# Shaping a nanobody against a winged helix-turn-helix protein

The target, from a *Streptomyces* winged helix-turn-helix domain-containing protein: SVGVSSTVRPPLRYGDLELDETTYSVHRAGRTVELTPTEYALLRFLVRNAGRTVPKEQLLRHVWQYEHTPPESTVVETYISYLRRKLAALGPPLITTRRGVGYGLA

The starting binder, a nanobody (VHH): QVQLQESGGGLVQPGGSLRLSCAASGSLSSIDFMGWYRQPPGKQREWVATILTSGITNYADSVKGRFAISRDNAKNTVYLQMNDLKPEDTAVYYCNAYLKKGESWGQGTQVTVSS

Computed backbone of the complex, before any changes:
């Protein structure tokens, strides 16, 4: 069964965005986007929840493994900003913000 | 906490030009980048152009080569120069800003391209 596990998985896709879950590479419209591991994890979580607005506390729990984070934490906002700028360099703005609710994909 | 005010819309003949302006005020350091969207009559709002604080610009395919986005940092104003206008460019044009903690939108300015 080892040979079965070598089957290439299709990339995770959203519009012109492709995430390779084996190599952790990301492409937008065919061009490489260089992401840190945290930025990749954040993007992957947003793509897996496409069509929904993801609350900040859910992002903290699933991307940063925080169980109890003060409301004043800015780590989510900081990484959304990093990711937004890197993606917007290559195409239309993709990440939406609903103030007081959370983040999603357009 | 960012206010955006668009201006420069109007009526223009096909092939004509307009320059839209978007003046930003408030907590300007919170802005990640700014851009323009438009909403044609009876259609959904669509992206037009983006300008990052680095100066990188991007455009929708439908406007590449005809529209140019630029920024005047001294005036905190983003411009959209629209050349070779076509009837399909008729829309309400909205300026927007992506903020660290939200999004801000202007009220829109009407552009009508009609013979």
């Amino acid at each position: 069964s080892v040979g079965v596990s070598s089957t290439v998985r299709p990339p995770l896709r959203y519009g012109d965005l492709e995430l390779d879950e084996t190599t952790y590479s990301v492409h937008r419209a065919g061009r490489t986007v260089e992401l840190t591991p945290t930025e990749y994890a954040l993007l992957r979580f947003l793509v897996r929840n496409a069509g929904r607005t993801v609350p900040k506390e859910q992002l903290l729990r699933h991307v940063w493994q925080y169980e109890h984070t003060p409301p004043e934490s800015t780590v989510v906002e900081t990484y959304i900003s990093y990711l937004r700028r890197k993606l917007a360099a290559l195409g239309p703005p993709l990440i939406t913000t609903r103030r007081g609710v959370g983040y999603g994909l357009a | 906490q960012v206010q955006l005010q668009e201006s420069g819309g109007g009526l223009v003949q096909p092939g004509g030009s307009l320059r839209l302006s978007c003046a930003a005020s408030g907590s300007l350091s919170s802005i990640d980048f700014m851009g323009w969207y438009r909403q044609p009559p009876g259609k959904q709002r669509e992206w037009v152009a983006t300008i990052l604080t680095s100066g990188i610009t991007n455009y929708a395919d439908s406007v590449k080569g005809r529209f140019a986005i630029s920024r005047d940092n001294a005036k905190n104003t983003v411009y959209l120069q629209m050349n070779d206008l076509k009837p399909e460019d008729t829309a309400v044009y909205y300026c927007n800003a992506y903020l660290k903690k939200g999004e801000s939108w202007g009220q829109g300015t009407q552009v009508t391209v009609s013979s």

The site centres on a helical stretch of the target bearing Glu77, Ser81, Arg84, Arg85, Ala88 and Ala89. It continues through the Gly91-Pro92-Pro93 loop to Thr97, on a strand, and the loop residue Arg99. The nanobody meets it with all three binding loops (CDRs) and framework Trp47.

Numbering is sequential along each chain and follows no antibody scheme. Each design is compared with its parent, the best design so far. All structures and effects on binding are computed rather than measured, and may be mistaken.

## The CDRs along the target helix

The first design carries p.Tyr98Arg, replacing a CDR3 ring that rests against target Arg84 and Pro93. The modelled interaction gets much weaker. No reliable pose emerges, plausibly because the change removes ring packing and brings a positive charge up to Arg84.

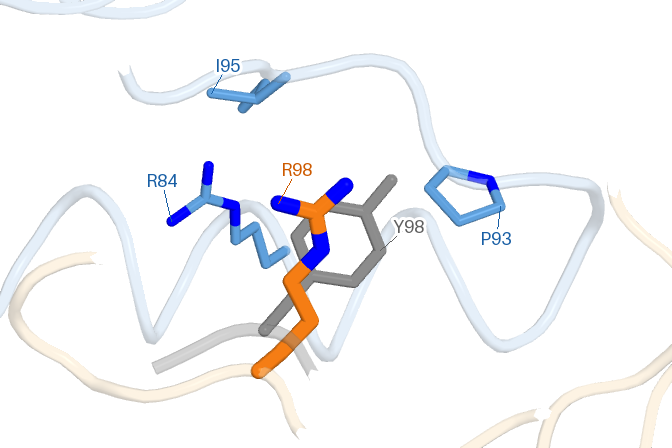
The p.Tyr98Arg change beside target Arg84, Pro93 and Ile95, with the old side chain gray, the new one orange and target residues blue. In every panel, a dashed line is a polar contact in that particular model; the text follows the consensus of the predictions, so the two can differ.

In p.Asp32Gln + p.Asn58Pro, both original residues make polar contacts. Binder Asp32 hydrogen-bonds to target Ser81 and forms a salt bridge with Arg85, while binder Asn58 hydrogen-bonds to the target backbone at Ala88 and Ala89. The result is a far weaker modelled interaction, with uncertain placement. Glutamine lacks the charge and proline cannot donate a hydrogen bond, so either could be responsible.

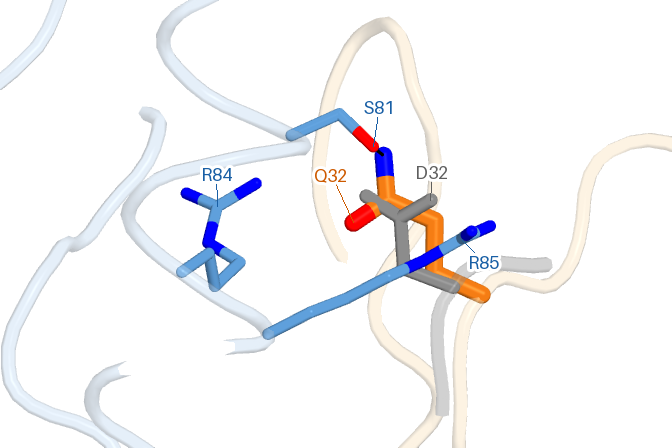
The p.Asp32Gln change with target Ser81, Arg84 and Arg85.

The pair p.Asn58Gln + p.Tyr98Lys alters the same backbone-binding asparagine and the ring against target Arg84 and Pro93. The modelled interaction weakens sharply, and no dependable complex forms. The longer amide may overshoot its partners, or lysine may repel Arg84.

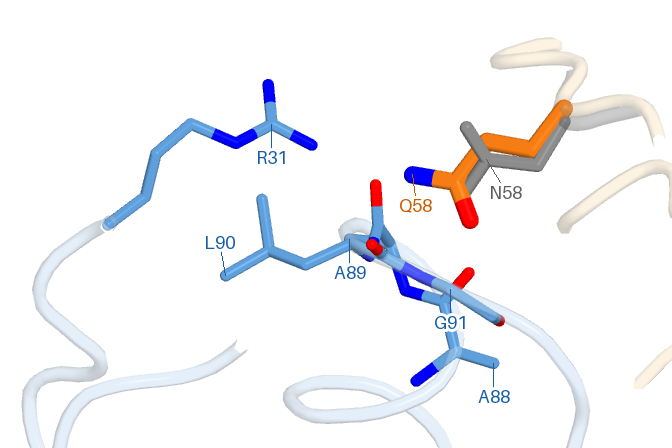
The p.Asn58Gln change laid onto the parent's pose, near target Arg31 and Ala88 to Gly91.

With p.Asp32Phe + p.Tyr98Phe, phenylalanines replace the acid paired with target Arg85 and the tyrosine against Arg84 and Pro93. This makes the modelled interaction much weaker and leaves the pose unresolved. Losing the salt bridge is a plausible cause, although the tyrosine hydroxyl may also matter.

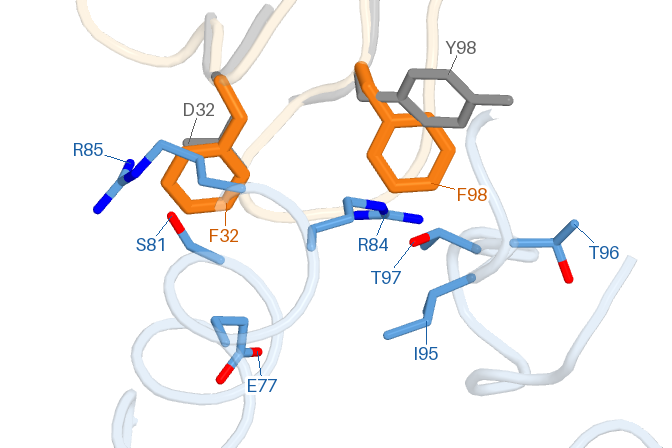
The p.Asp32Phe + p.Tyr98Phe pair on the parent's pose, with target residues including Ser81, Arg84, Arg85 and Ile95.

## CDR3 beside the target strand

The starting design is still the parent for p.Gly102Glu, at a CDR3 glycine that only grazes target Thr97. The modelled interaction gets stronger, and this design becomes the parent. Glu102 forms a salt bridge with target Arg99, the likely source of the gain.

Its neighbours adjust too. Binder Lys100 no longer lies close to the like charge of target Arg85, packs against Ser81 and makes a backbone hydrogen bond to target Tyr103. Binder Lys101 gives up its backbone bond to target Arg99.

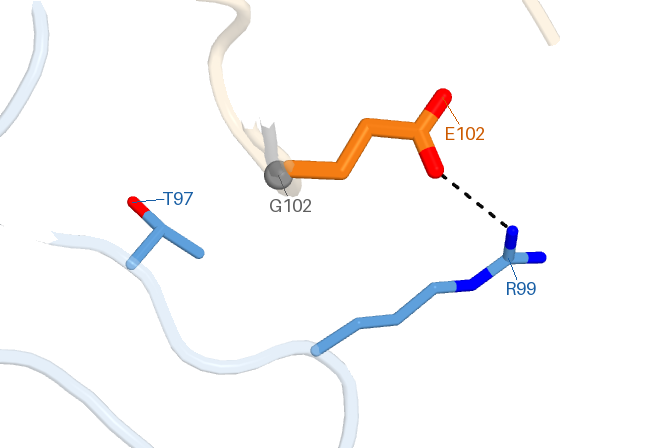
The p.Gly102Glu change with target Thr97 and Arg99.

## Around target Arg84 and Arg85

The change p.Phe33Trp enlarges a CDR1 ring nestled among target Arg84, Arg85, Ala88 and Pro93. A much weaker modelled interaction follows. The binder has no convincing placement, which suggests that the indole is too bulky for this space.

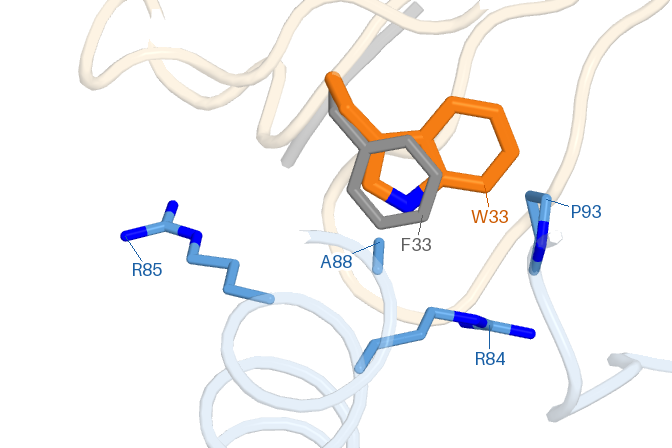
The p.Phe33Trp change on the parent's pose, among target Arg84, Arg85, Ala88 and Pro93.

The change p.Phe33Leu puts a smaller, branched side chain among those same target residues. The modelled interaction strengthens, so Leu33 joins Glu102 in the parent. Leucine still touches target Arg84, Ala88 and Pro93, though not Arg85, and binder Glu103 loses its salt bridge to Arg84. These contacts do not explain the gain; leucine may simply fit with less strain.

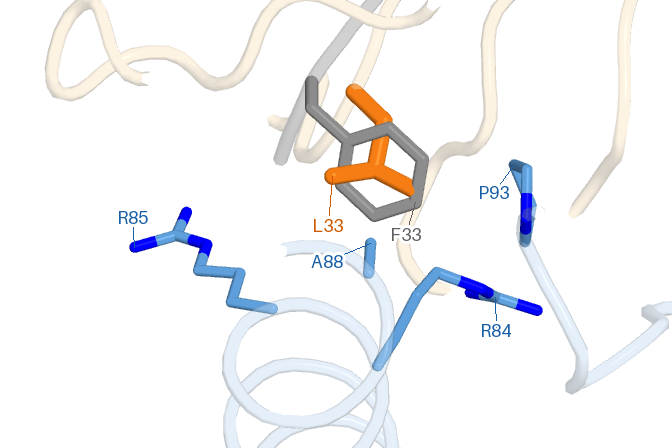
The p.Phe33Leu change among target Arg84, Arg85, Ala88 and Pro93.

Next, p.Asp32Ser + p.Thr53Gln alters the acid that engages target Ser81 and Arg85, along with a CDR2 threonine that brushes Arg85. The modelled interaction becomes far weaker, with no trustworthy pose. The missing negative charge is a likely cause, but this pair cannot separate the two changes.

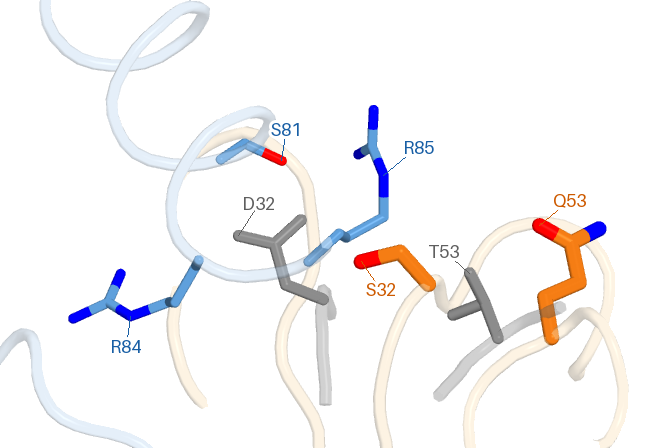
The p.Asp32Ser + p.Thr53Gln pair with target Ser81, Arg84 and Arg85.

In CDR1, p.Ile31Phe replaces a residue in marginal contact with target Arg85. The modelled interaction is essentially unchanged, and the parent stays. Phe31 finds no lasting partner, so this position probably contributes little. Binder Glu102 and Glu103 lose their packing against target Arg99 and Thr97 respectively, at no evident cost.

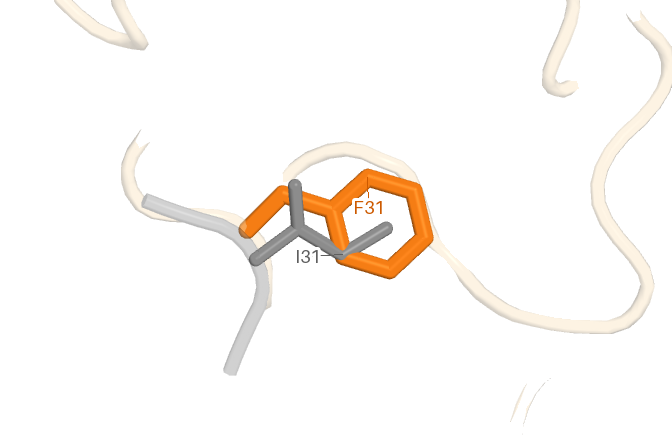
The p.Ile31Phe change, with no target residue near enough to draw.

On its own, p.Asp32Ser removes the carboxylate that bonds to target Ser81 and pairs with Arg85. The modelled interaction gets much weaker. Serine merely rests against Arg85, and the losses spread: binder Leu33 leaves target Pro93, binder Leu99 loses its backbone bond to Arg84, and binder Lys100 leaves Ser81. Asp32 therefore appears to anchor both CDR1 and CDR3 on the target.

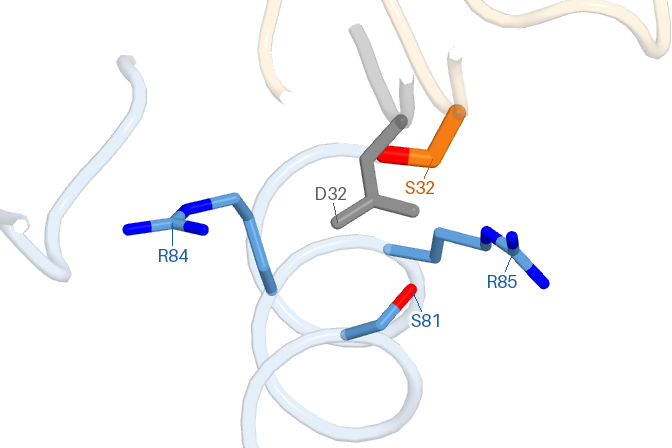
The p.Asp32Ser change with target Ser81, Arg84 and Arg85.

The design p.Asn58Leu + p.Tyr98Met swaps the amide bonded to the backbone of target Ala88 and Ala89, and the ring on Arg84 and Pro93. Together they greatly weaken the modelled interaction, and no clear pose remains. Leucine's side chain cannot hydrogen-bond and methionine lacks a flat ring; either loss might account for this.

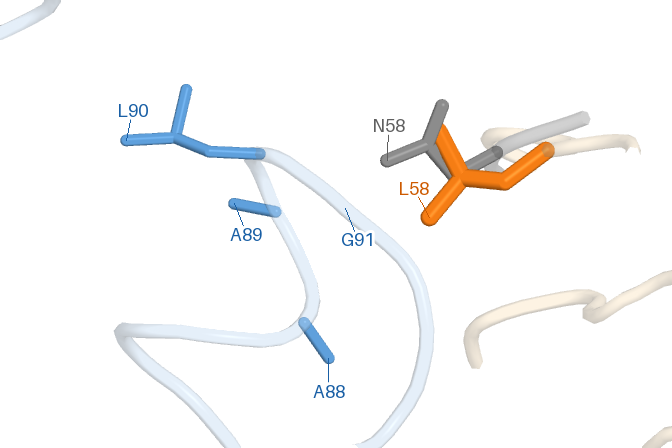
The p.Asn58Leu change with target Ala88, Ala89, Leu90 and Gly91.

The change p.Tyr98Arg returns in the current parent, where the tyrosine still lies against target Arg84 and Pro93. Once more the modelled interaction is far weaker and the placement unreliable. Leu33 and Glu102 apparently cannot compensate for trading this ring for a positive charge.

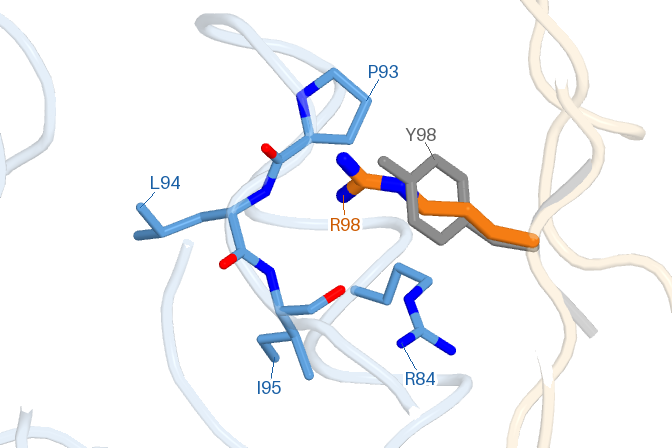
The p.Tyr98Arg change on the parent's pose, with target Arg84, Pro93, Leu94 and Ile95.

With p.Leu33Glu, an acid replaces the leucine touching target Arg84, Ala88 and Pro93. The modelled interaction weakens greatly, leaving no settled pose. Despite the nearby arginines, this spot probably needs nonpolar packing, and burying a carboxylate is costly.

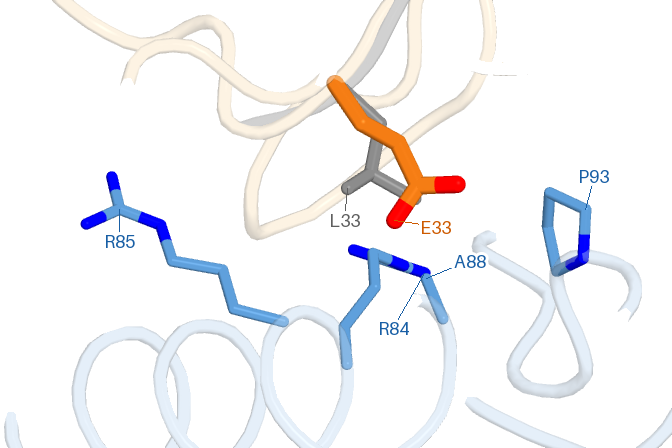
The p.Leu33Glu change on the parent's pose, among target Arg84, Arg85, Ala88 and Pro93.

## CDR2 at the helix tip and proline loop

The pair p.Leu52Ile + p.Asn58Thr changes a leucine lying on target Arg85 and Ala88, and the asparagine bonded to the backbone of Ala88 and Ala89. The modelled interaction grows stronger, and both changes pass into the parent.

Ile52 extends its packing to Ala89, while Thr58 keeps the Ala88 hydrogen bond and leans on Ala89. Binder Thr53 now packs against target Arg85, and binder Ile56 against Ala89. The beta-branched side chains may seat CDR2 more snugly on the helix, although neither can be credited alone.

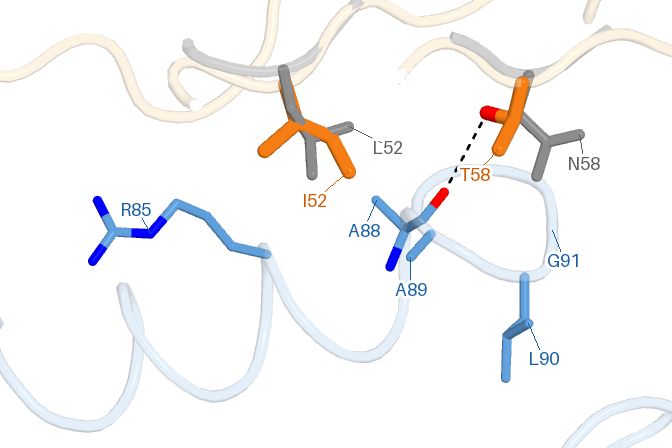
The p.Leu52Ile + p.Asn58Thr pair with target Arg85 and Ala88 to Gly91.

The change p.Thr58Trp replaces the threonine that bonds to target Ala88 and touches Ala89. The modelled interaction comes out much weaker, without a credible pose. Tryptophan probably crowds the helix tip and forfeits the short hydrogen bond.

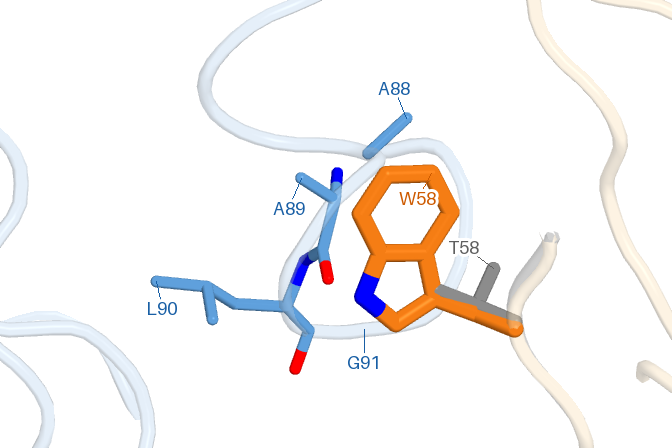
The p.Thr58Trp change on the parent's pose, with target Ala88, Ala89, Leu90 and Gly91.

In p.Thr50Ile, the original CDR2 residue only skims target Pro93. The modelled interaction gets far weaker, and the binder cannot be placed reliably. So slight a contact does not explain the loss; the added bulk or missing hydroxyl may disturb neighbouring binder residues.

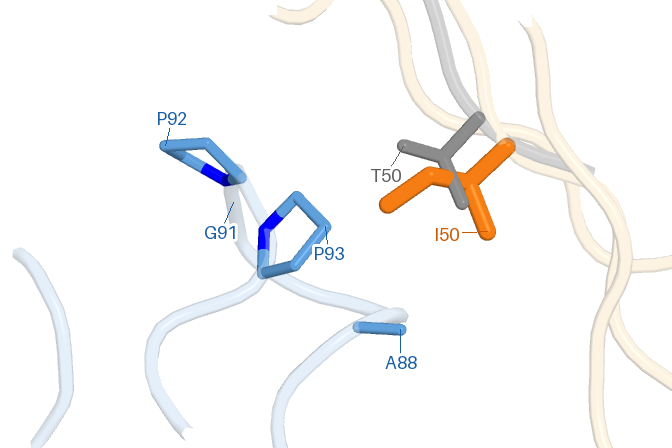
The p.Thr50Ile change with target Ala88, Gly91, Pro92 and Pro93.

## The whole interface

The best design is p.Phe33Leu + p.Leu52Ile + p.Asn58Thr + p.Gly102Glu. Its modelled interaction is far stronger than the starting design's, and its interface is predicted with confidence.

Its sequence: QVQLQESGGGLVQPGGSLRLSCAASGSLSSIDLMGWYRQPPGKQREWVATIITSGITTYADSVKGRFAISRDNAKNTVYLQMNDLKPEDTAVYYCNAYLKKEESWGQGTQVTVSS

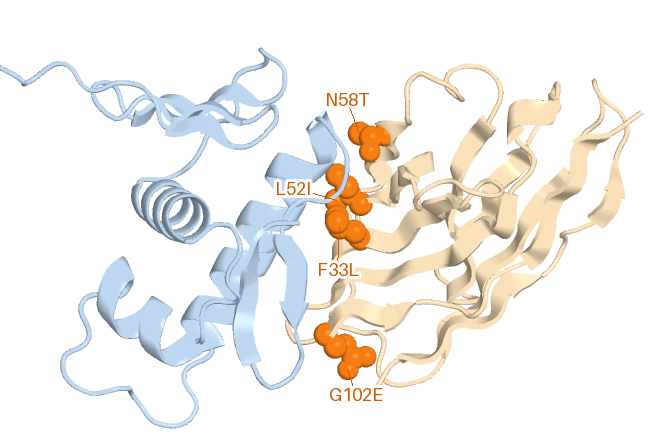
The final complex, with the target pale blue, the binder pale orange and side chains that differ from the start as orange spheres.

The predictions favor acids facing two target arginines: binder Asp32 at Arg85, where it also bonds to Ser81, and binder Glu102 at Arg99. Against target Arg84 and Pro93, they favor keeping binder Tyr98 and placing a medium-sized nonpolar residue, leucine, at position 33. The target's alanines at the helix tip suit binder Ile52 combined with a small hydrogen-bond donor, Thr58. Binder Trp47 covers the proline loop, though no change tests its importance.

The predictions argue against removing the acid at binder position 32, putting arginine at 98, glutamate at 33 or tryptophan at 33 or 58. They also favor threonine over isoleucine at 50, a reminder that a residue with little target contact is not always free to change.